# Editing a minibinder against an RsbRD N-terminal domain

## The starting design

The starting design was an 86-residue minibinder that lay with its first and third helices against a helical face of a bacterial protein, the RsbT co-antagonist protein RsbRD N-terminal domain-containing protein.

Target sequence: MWGLWRTGAGSAEPSHKGAETMVLSNKLVALIERNADQLTKRWLDIVRTHENTPTYHTYDEDKLYDRAFSVYSQLGKWLSAASTSEEVKTIYTELGGQRRKEGFKISELLEALLITRQVLWTKVESEGLLDTALHLNQALELNDRISAFFDRCAVYAAQVYESESP

Starting binder sequence: GSEEAQAEIEREIADDLERLYGRFLSPDYMRELRAVLKAAVPKHYAAAVARIGGGDEEAVRKAASKAVYKEVRRAVFNVLMRERDQ

On binder helix 1, Glu12 and Asp16 formed salt bridges with target Lys63, while Leu20, Tyr21 and Phe24 covered a stretch from target Asp66 to Trp78. On helix 3, Arg73 paired with target Asp62 and Asp66, Glu83 with target Lys77, and Arg84 with target Glu33.

All structures and binding changes were computed, with a model judging predicted interfaces, and none was measured. Each candidate was compared with its parent, the best design up to that point. Edits always refer to binder residues.

## Arg23→Thr, Phe24→Tyr and Arg73→Glu

Arg23 rested on target Ile91, Phe24 on target Gln74, Lys77 and Trp78, and Arg73 bridged target Asp62 and Asp66. Predicted binding was far weaker, with no reliable placement of the binder. A glutamate facing these aspartates would probably be repelled, though the other edits may have contributed.

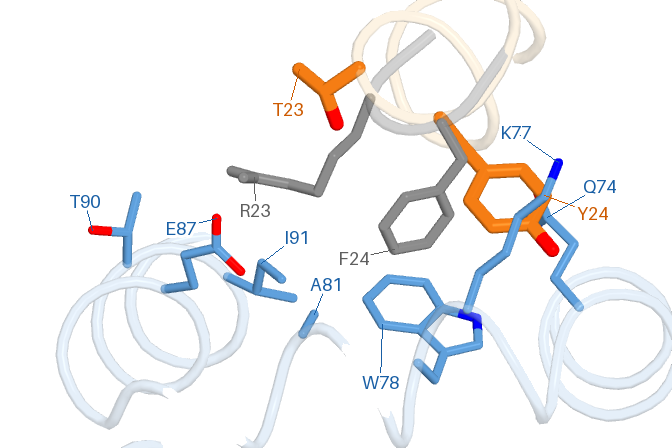
Phe24→Tyr and Arg23→Thr overlaid on the parent's pose near target Lys77, Trp78 and Ile91, with old side chains gray, new ones orange and target residues blue. In every panel, a dashed line is a polar contact in that particular model; only those that persist from model to model count as bonds in the text.

## Tyr21→Pro, Phe24→Tyr and Leu80→Val

Tyr21 lay against target Ser70 and Gln74, Phe24 reached target Trp78, and Leu80 grazed target Ser73 and Gln74. This candidate was a much poorer predicted binder, and its pose was uncertain. Proline lacks a backbone amide hydrogen and may have distorted helix 1.

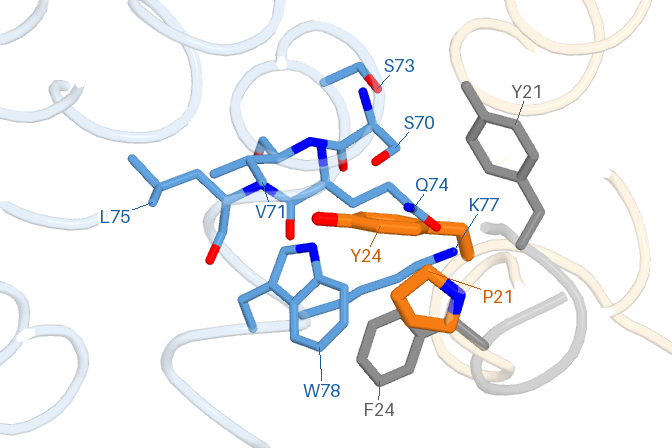
Phe24→Tyr and Tyr21→Pro overlaid on the parent's pose near target Ser70, Gln74 and Trp78.

## Leu25→Ala

Leu25, in a binder loop, only brushed target Lys77. Predicted affinity was lower, and no dependable pose emerged. So marginal a contact does not explain the loss; the leucine may instead have supported the binder's own fold.

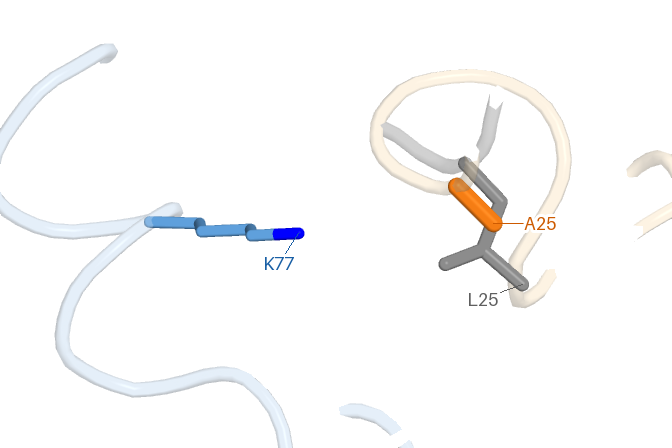
Leu25→Ala beside target Lys77.

## Glu12→Arg, Leu20→Ser and Lys66→Ala

Glu12 paired with target Lys63, and Lys66 lightly touched target Asp62. Leu20 sat against target Asp66, Arg67 and Ser70, with a backbone hydrogen bond to target Gln74. The candidate was predicted to bind far more weakly and could not be placed reliably. Putting a positive charge opposite target Lys63 was one plausible cause.

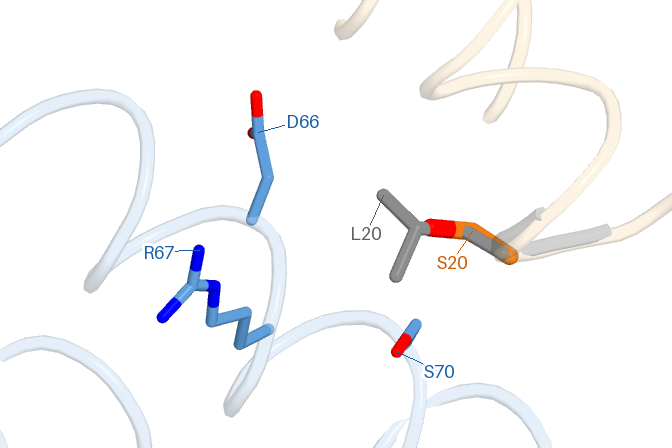
Leu20→Ser overlaid on the parent's pose near target Asp66, Arg67 and Ser70.

## Leu20→Thr, Tyr21→Asn, Leu25→Trp and Lys66→Tyr

Leu20 and Tyr21 flanked target Ser70, while Leu25 and Lys66 skimmed target Lys77 and Asp62, respectively. Predicted binding was much weaker, leaving the pose unresolved. Shrinking central side chains while enlarging peripheral ones may have spoiled the fit, but no single edit could be blamed.

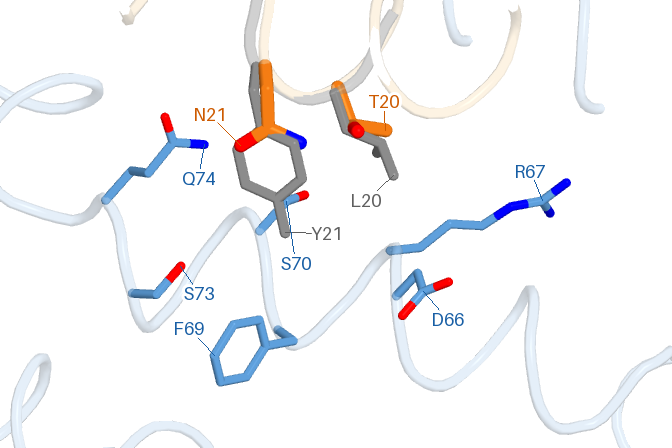
Leu20→Thr and Tyr21→Asn overlaid on the parent's pose near target Asp66, Ser70 and Gln74.

## Phe24→Ile

Phe24 nestled against target Gln74, Lys77 and Trp78. With this edit alone, predicted affinity was far lower, and the model found no convincing pose. Hydrophobicity was apparently not enough: isoleucine branches close to the backbone and may have lacked the reach or shape for this patch.

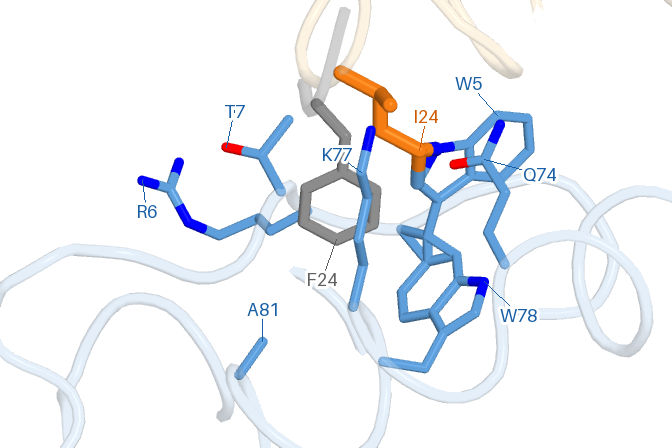
Phe24→Ile near target Gln74, Lys77, Trp78 and Ala81.

## Leu20→Asn

Leu20 lay on target Asp66, Arg67 and Ser70, and its backbone hydrogen-bonded to target Gln74. The candidate was predicted to bind more tightly and became the parent.

Asn20 kept only the contact with target Asp66. Binder Tyr21 shifted from target Gln74 to Phe69, and binder Glu12 settled closer against target Lys63. An amide may have suited this polar surface better than leucine did, although the earlier serine and threonine candidates, both carrying other edits, gave no support to polarity as a general rule.

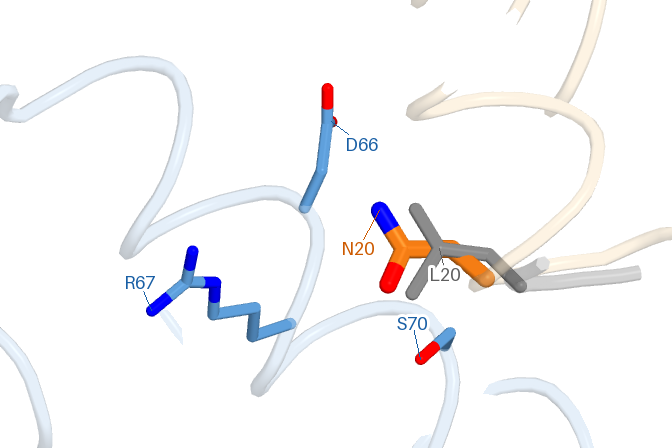
Leu20→Asn near target Asp66, Arg67 and Ser70.

## Arg73→Ala

Arg73 formed salt bridges with target Asp62 and Asp66 and leaned on target Tyr65. The alanine candidate was a far poorer predicted binder, with no trustworthy pose. Alanine offers neither charge nor reach, so this isolated edit suggested that the arginine anchored helix 3 to the acidic patch.

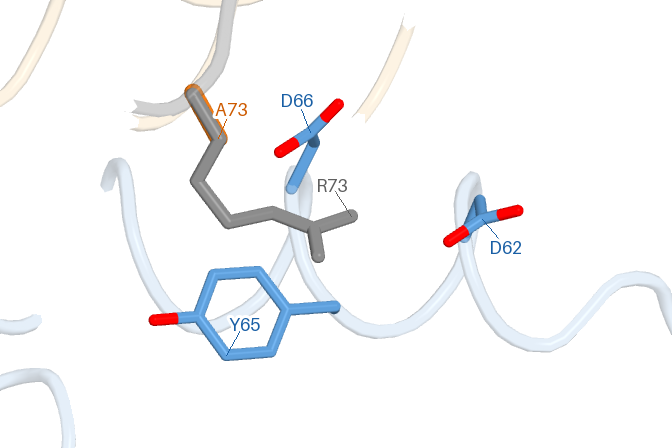
Arg73→Ala overlaid on the parent's pose near target Asp62, Tyr65 and Asp66.

## Asp16→Trp

Asp16 made a salt bridge with target Lys63. Predicted binding was far weaker, and the binder's position became uncertain. The bulky, neutral indole could not replace that charge pairing and may also have crowded the site.

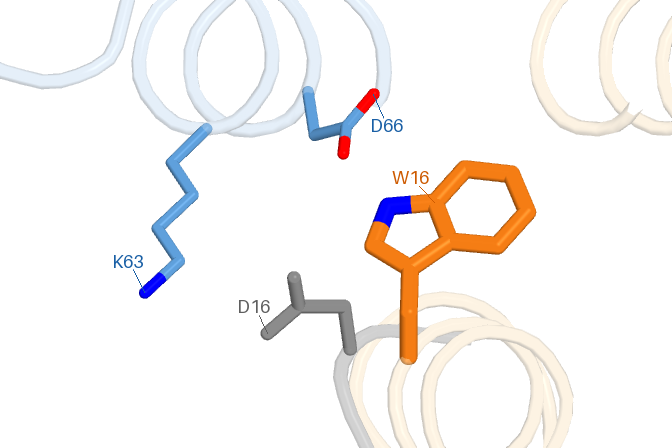
Asp16→Trp near target Lys63 and Asp66.

## Tyr69→Arg

Binder Tyr69 rested against target Asp62. Predicted affinity was much lower after the edit.

Arg69 kept that contact and formed a salt bridge with target Asp66, but it also pressed against the like-charged target Lys63, which lost its salt bridge to binder Asp16. In this parent, the new pairing probably cost more than it returned.

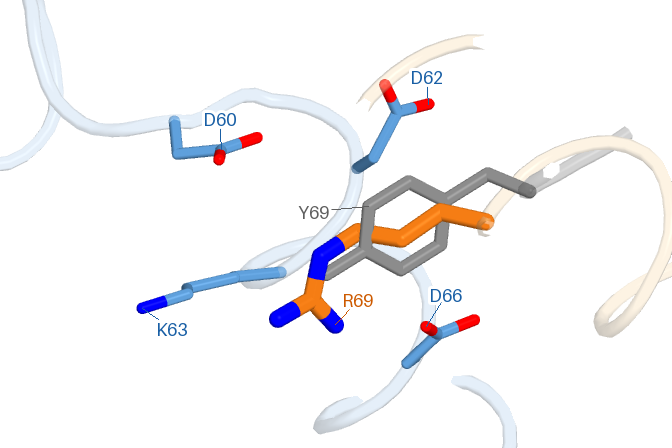
Tyr69→Arg among target Asp60, Asp62, Lys63 and Asp66.

## Arg19→Leu, Arg23→Gly, Phe24→Tyr and Tyr69→Ile

Arg19 touched target Gln98, Arg23 target Ile91 and Tyr69 target Asp62, while Phe24 spanned target Gln74, Lys77, Trp78 and Ala81. The candidate was predicted to bind much more weakly, without a settled pose. Glycine may have loosened helix 1. Tyr24 again appeared in a loss, but it was never tested alone.

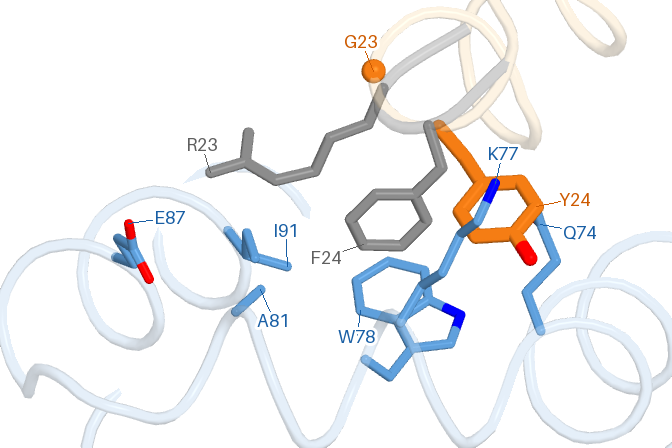
Phe24→Tyr and Arg23→Gly overlaid on the parent's pose near target Trp78, Ala81 and Ile91.

## Glu12→Asp, Phe24→Met, Arg74→Gln and Phe77→Met

Glu12 paired with target Lys63, and Phe24 occupied the patch around target Trp78. Binder Arg74 had no persistent target contact, and binder Phe77 just reached target Phe69. Predicted binding was stronger, and all four edits were carried forward.

Asp12 retained the salt bridge. Met24 lay on target Gln74, Lys77 and Trp78 and added a backbone hydrogen bond to that lysine. Met77 met target Asp37 and Phe69, while binder Gln74 remained free of steady contact. Elsewhere, binder Arg23 gained a salt bridge with target Glu94, and binder Tyr69 a hydrogen bond to target Lys63. Flexible, unbranched methionines may have fitted the surface more closely, but the gain belonged to the set.

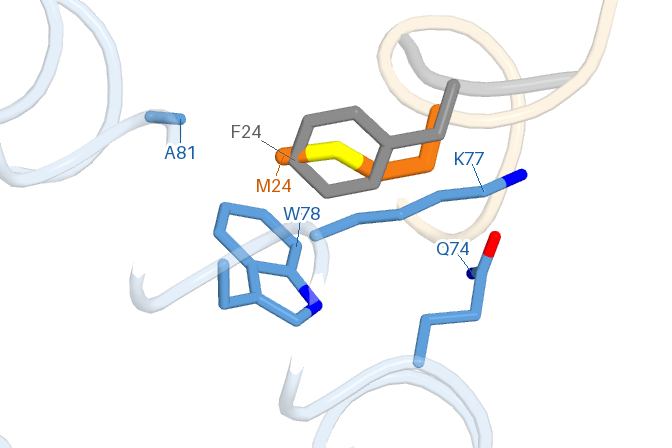
Phe24→Met near target Gln74, Lys77, Trp78 and Ala81.

## Arg19→Ser, Tyr21→Gln, Leu25→Glu and Glu83→Leu

Arg19 contacted target Gln98, and Tyr21 covered target Phe69 and Ser70. Leu25 grazed target Gln74 and Lys77, and Glu83 paired with that lysine. The result was a far poorer predicted binder that could not be positioned with confidence. Removing both an aromatic ring and a salt-bridging carboxylate was a plausible cause.

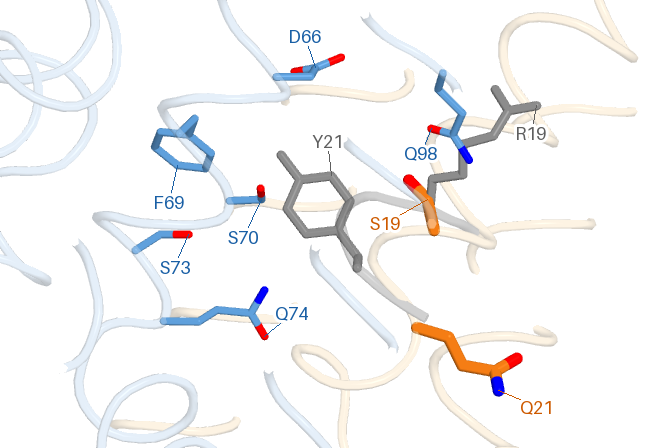
Tyr21→Gln and Arg19→Ser overlaid on the parent's pose near target Phe69, Ser70 and Gln98.

## Arg23→Ile, Met24→Arg, Met77→Leu and Arg84→Ala

Arg23 engaged target Ile91 and Glu94, Met24 the patch around target Trp78, and Met77 target Asp37 and Phe69. Arg84 hydrogen-bonded to the target backbone at Glu33 and Ser73. Predicted affinity was far lower, and no clear pose remained. Arg24 would have put positive charge beside target Lys77, probably compounding the loss of polar contacts from binder positions 23 and 84.

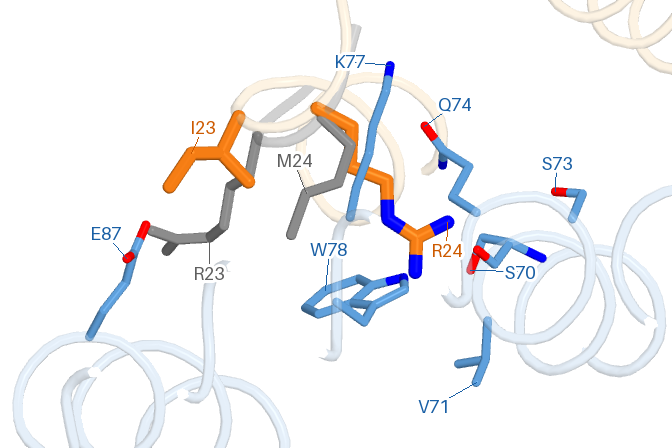
Met24→Arg and Arg23→Ile overlaid on the parent's pose near target Gln74, Lys77 and Trp78.

## Tyr21→Gln, Arg73→Asn, Val76→Phe and Arg84→Thr

Tyr21 lay on target Phe69 and Ser70, and Val76 brushed the same phenylalanine. Arg73 bridged target Asp62 and Asp66, while Arg84 reached target Glu33 and Ser73. Predicted binding was much weaker, with the placement in doubt. Given the earlier alanine result, losing Arg73 may have been sufficient.

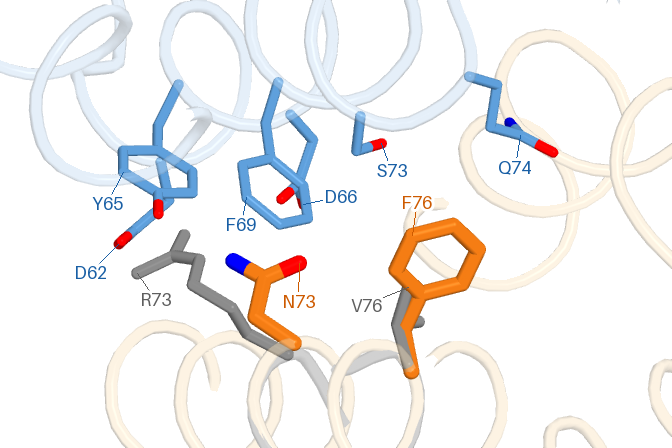
Arg73→Asn and Val76→Phe overlaid on the parent's pose near target Asp62, Asp66 and Phe69.

## Arg19→Glu, Lys66→Arg and Tyr69→Arg

Arg19 touched target Gln98, and Lys66 grazed target Asp62. Tyr69 rested on that aspartate and hydrogen-bonded to target Lys63. This candidate was predicted to bind more tightly and replaced the parent.

Glu19 formed salt bridges with target Arg67 and Arg99 and touched target Leu95, despite the nearby negative charge of target Glu102. Binder Arg66 paired with target Asp62, which binder Arg73 released, and binder Arg69 paired with target Asp66. Binder Asn20 gained contact with target Ser70 and a backbone hydrogen bond to target Gln74.

Arg69 still sat near target Lys63, but this time binder Asp16 kept its salt bridge. Better overall charge matching probably explained the gain. Since Tyr69→Arg alone had lowered predicted affinity in an earlier parent, its effect appeared to depend on context.

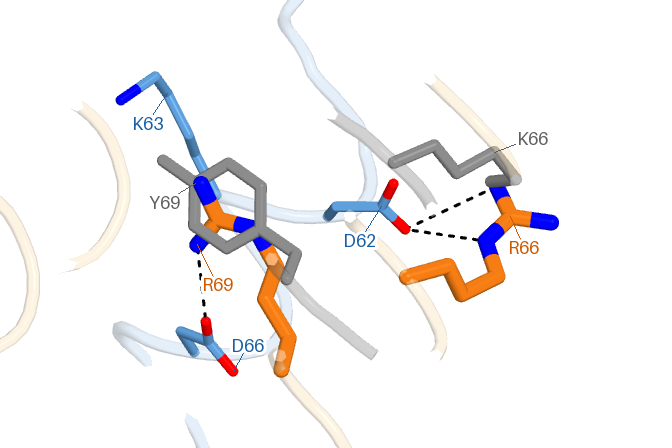
Tyr69→Arg and Lys66→Arg near target Asp62, Lys63 and Asp66.

## Arg23→Lys, Leu25→Lys, Arg69→Gln and Leu80→Ile

Arg23 engaged target Ile91 and Glu94, and Leu25 skimmed target Lys77. Arg69 lay on target Asp62 and paired with target Asp66, while Leu80 rested on target Ser73 and Gln74. Predicted affinity was much lower.

Lys23 preserved the arginine's contacts, but Gln69 kept only target Asp62, and Ile80 made merely glancing contact. Lys25 hydrogen-bonded to target Gln74 while approaching the like-charged target Lys77. Binder Arg73 regained target Asp62, but binder Glu19 lost target Arg67 and Leu95. Poorer charge matching and looser packing probably both contributed.

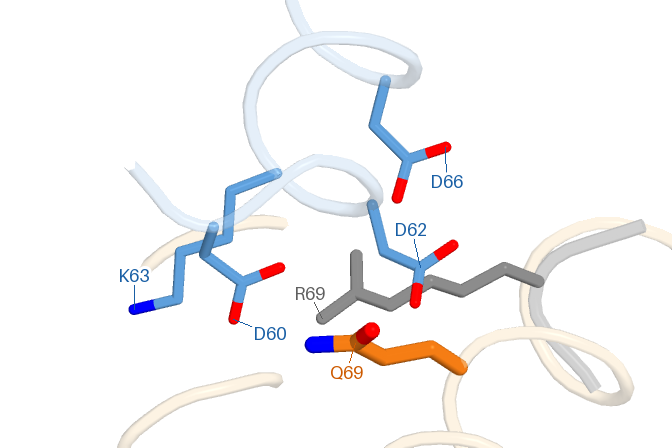
Arg69→Gln among target Asp60, Asp62, Lys63 and Asp66.

## Glu19→Arg, Tyr21→Trp and Arg84→Lys

Glu19 bridged target Arg67 and Arg99, Tyr21 lay on target Ser70 and Gln74, and Arg84 paired with target Glu33. The candidate was predicted to bind far more weakly.

Arg19 touched only target Gln98, and Lys84 found no lasting partner. Trp21 added contact with target Phe69, but binder Asp16 lost its salt bridge to target Lys63. The extra aromatic surface apparently did not make up for the lost charge pairs.

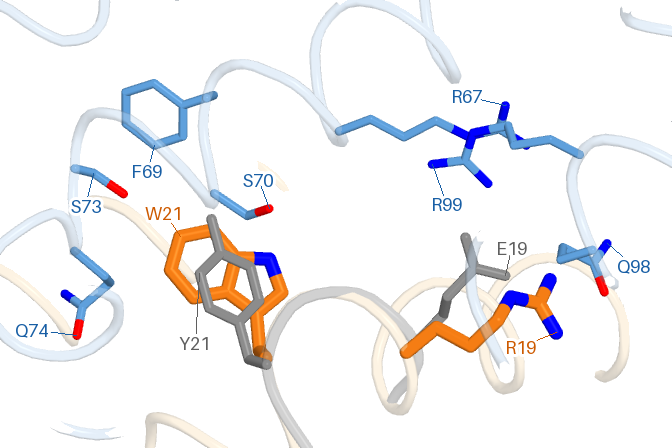
Tyr21→Trp and Glu19→Arg near target Arg67, Phe69, Ser70 and Arg99.

## The final design and what the target favors

The best design was the candidate that introduced Arg19→Glu, Lys66→Arg and Tyr69→Arg, having inherited Leu20→Asn, Glu12→Asp, Phe24→Met, Arg74→Gln and Phe77→Met. Its predicted binding was far stronger than that of the starting design, and its interface was modelled with confidence.

Final binder sequence: GSEEAQAEIERDIADDLEENYGRMLSPDYMRELRAVLKAAVPKHYAAAVARIGGGDEEAVRKAASRAVRKEVRQAVMNVLMRERDQ

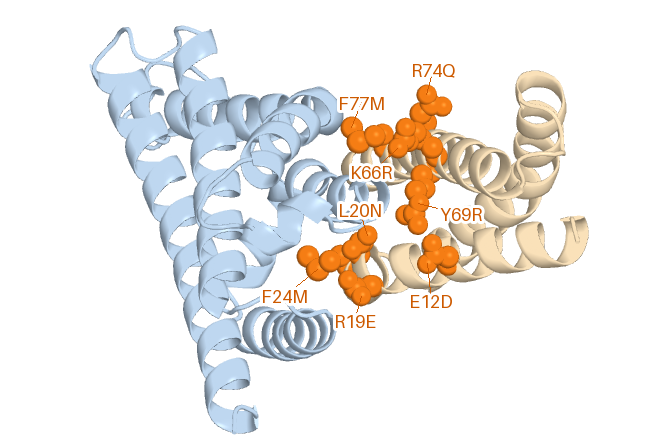
The final complex, with the target pale blue, the binder pale orange and side chains that differ from the start as orange spheres.

The predictions favored a binder that matched the target's alternating charges. On helix 1, this meant acidic residues at positions 12 and 16 for target Lys63, glutamate at 19 for target Arg67 and Arg99, and a long basic side chain at 23 for target Glu94. On helix 3, arginines at 66, 69 and 73 served target Asp62 and Asp66, with binder Glu83 and Arg84 meeting target Lys77 and Glu33. Single edits most directly supported keeping binder Asp16 and Arg73, whereas Arg69 was favored only alongside other changes.

Between the charged patches, the predictions favored binder Asn20 and Tyr21 near target Ser70 and Gln74, Met24 against target Trp78, Met77 against target Phe69, and leucines at binder positions 25 and 80. They disfavored isoleucine at 24, alanine at 25 or 73, and tryptophan at 16. More tentatively, they argued against proline or glycine in helix 1, and against positive charge near target Lys63 or Lys77 that displaced or lacked an acidic partner.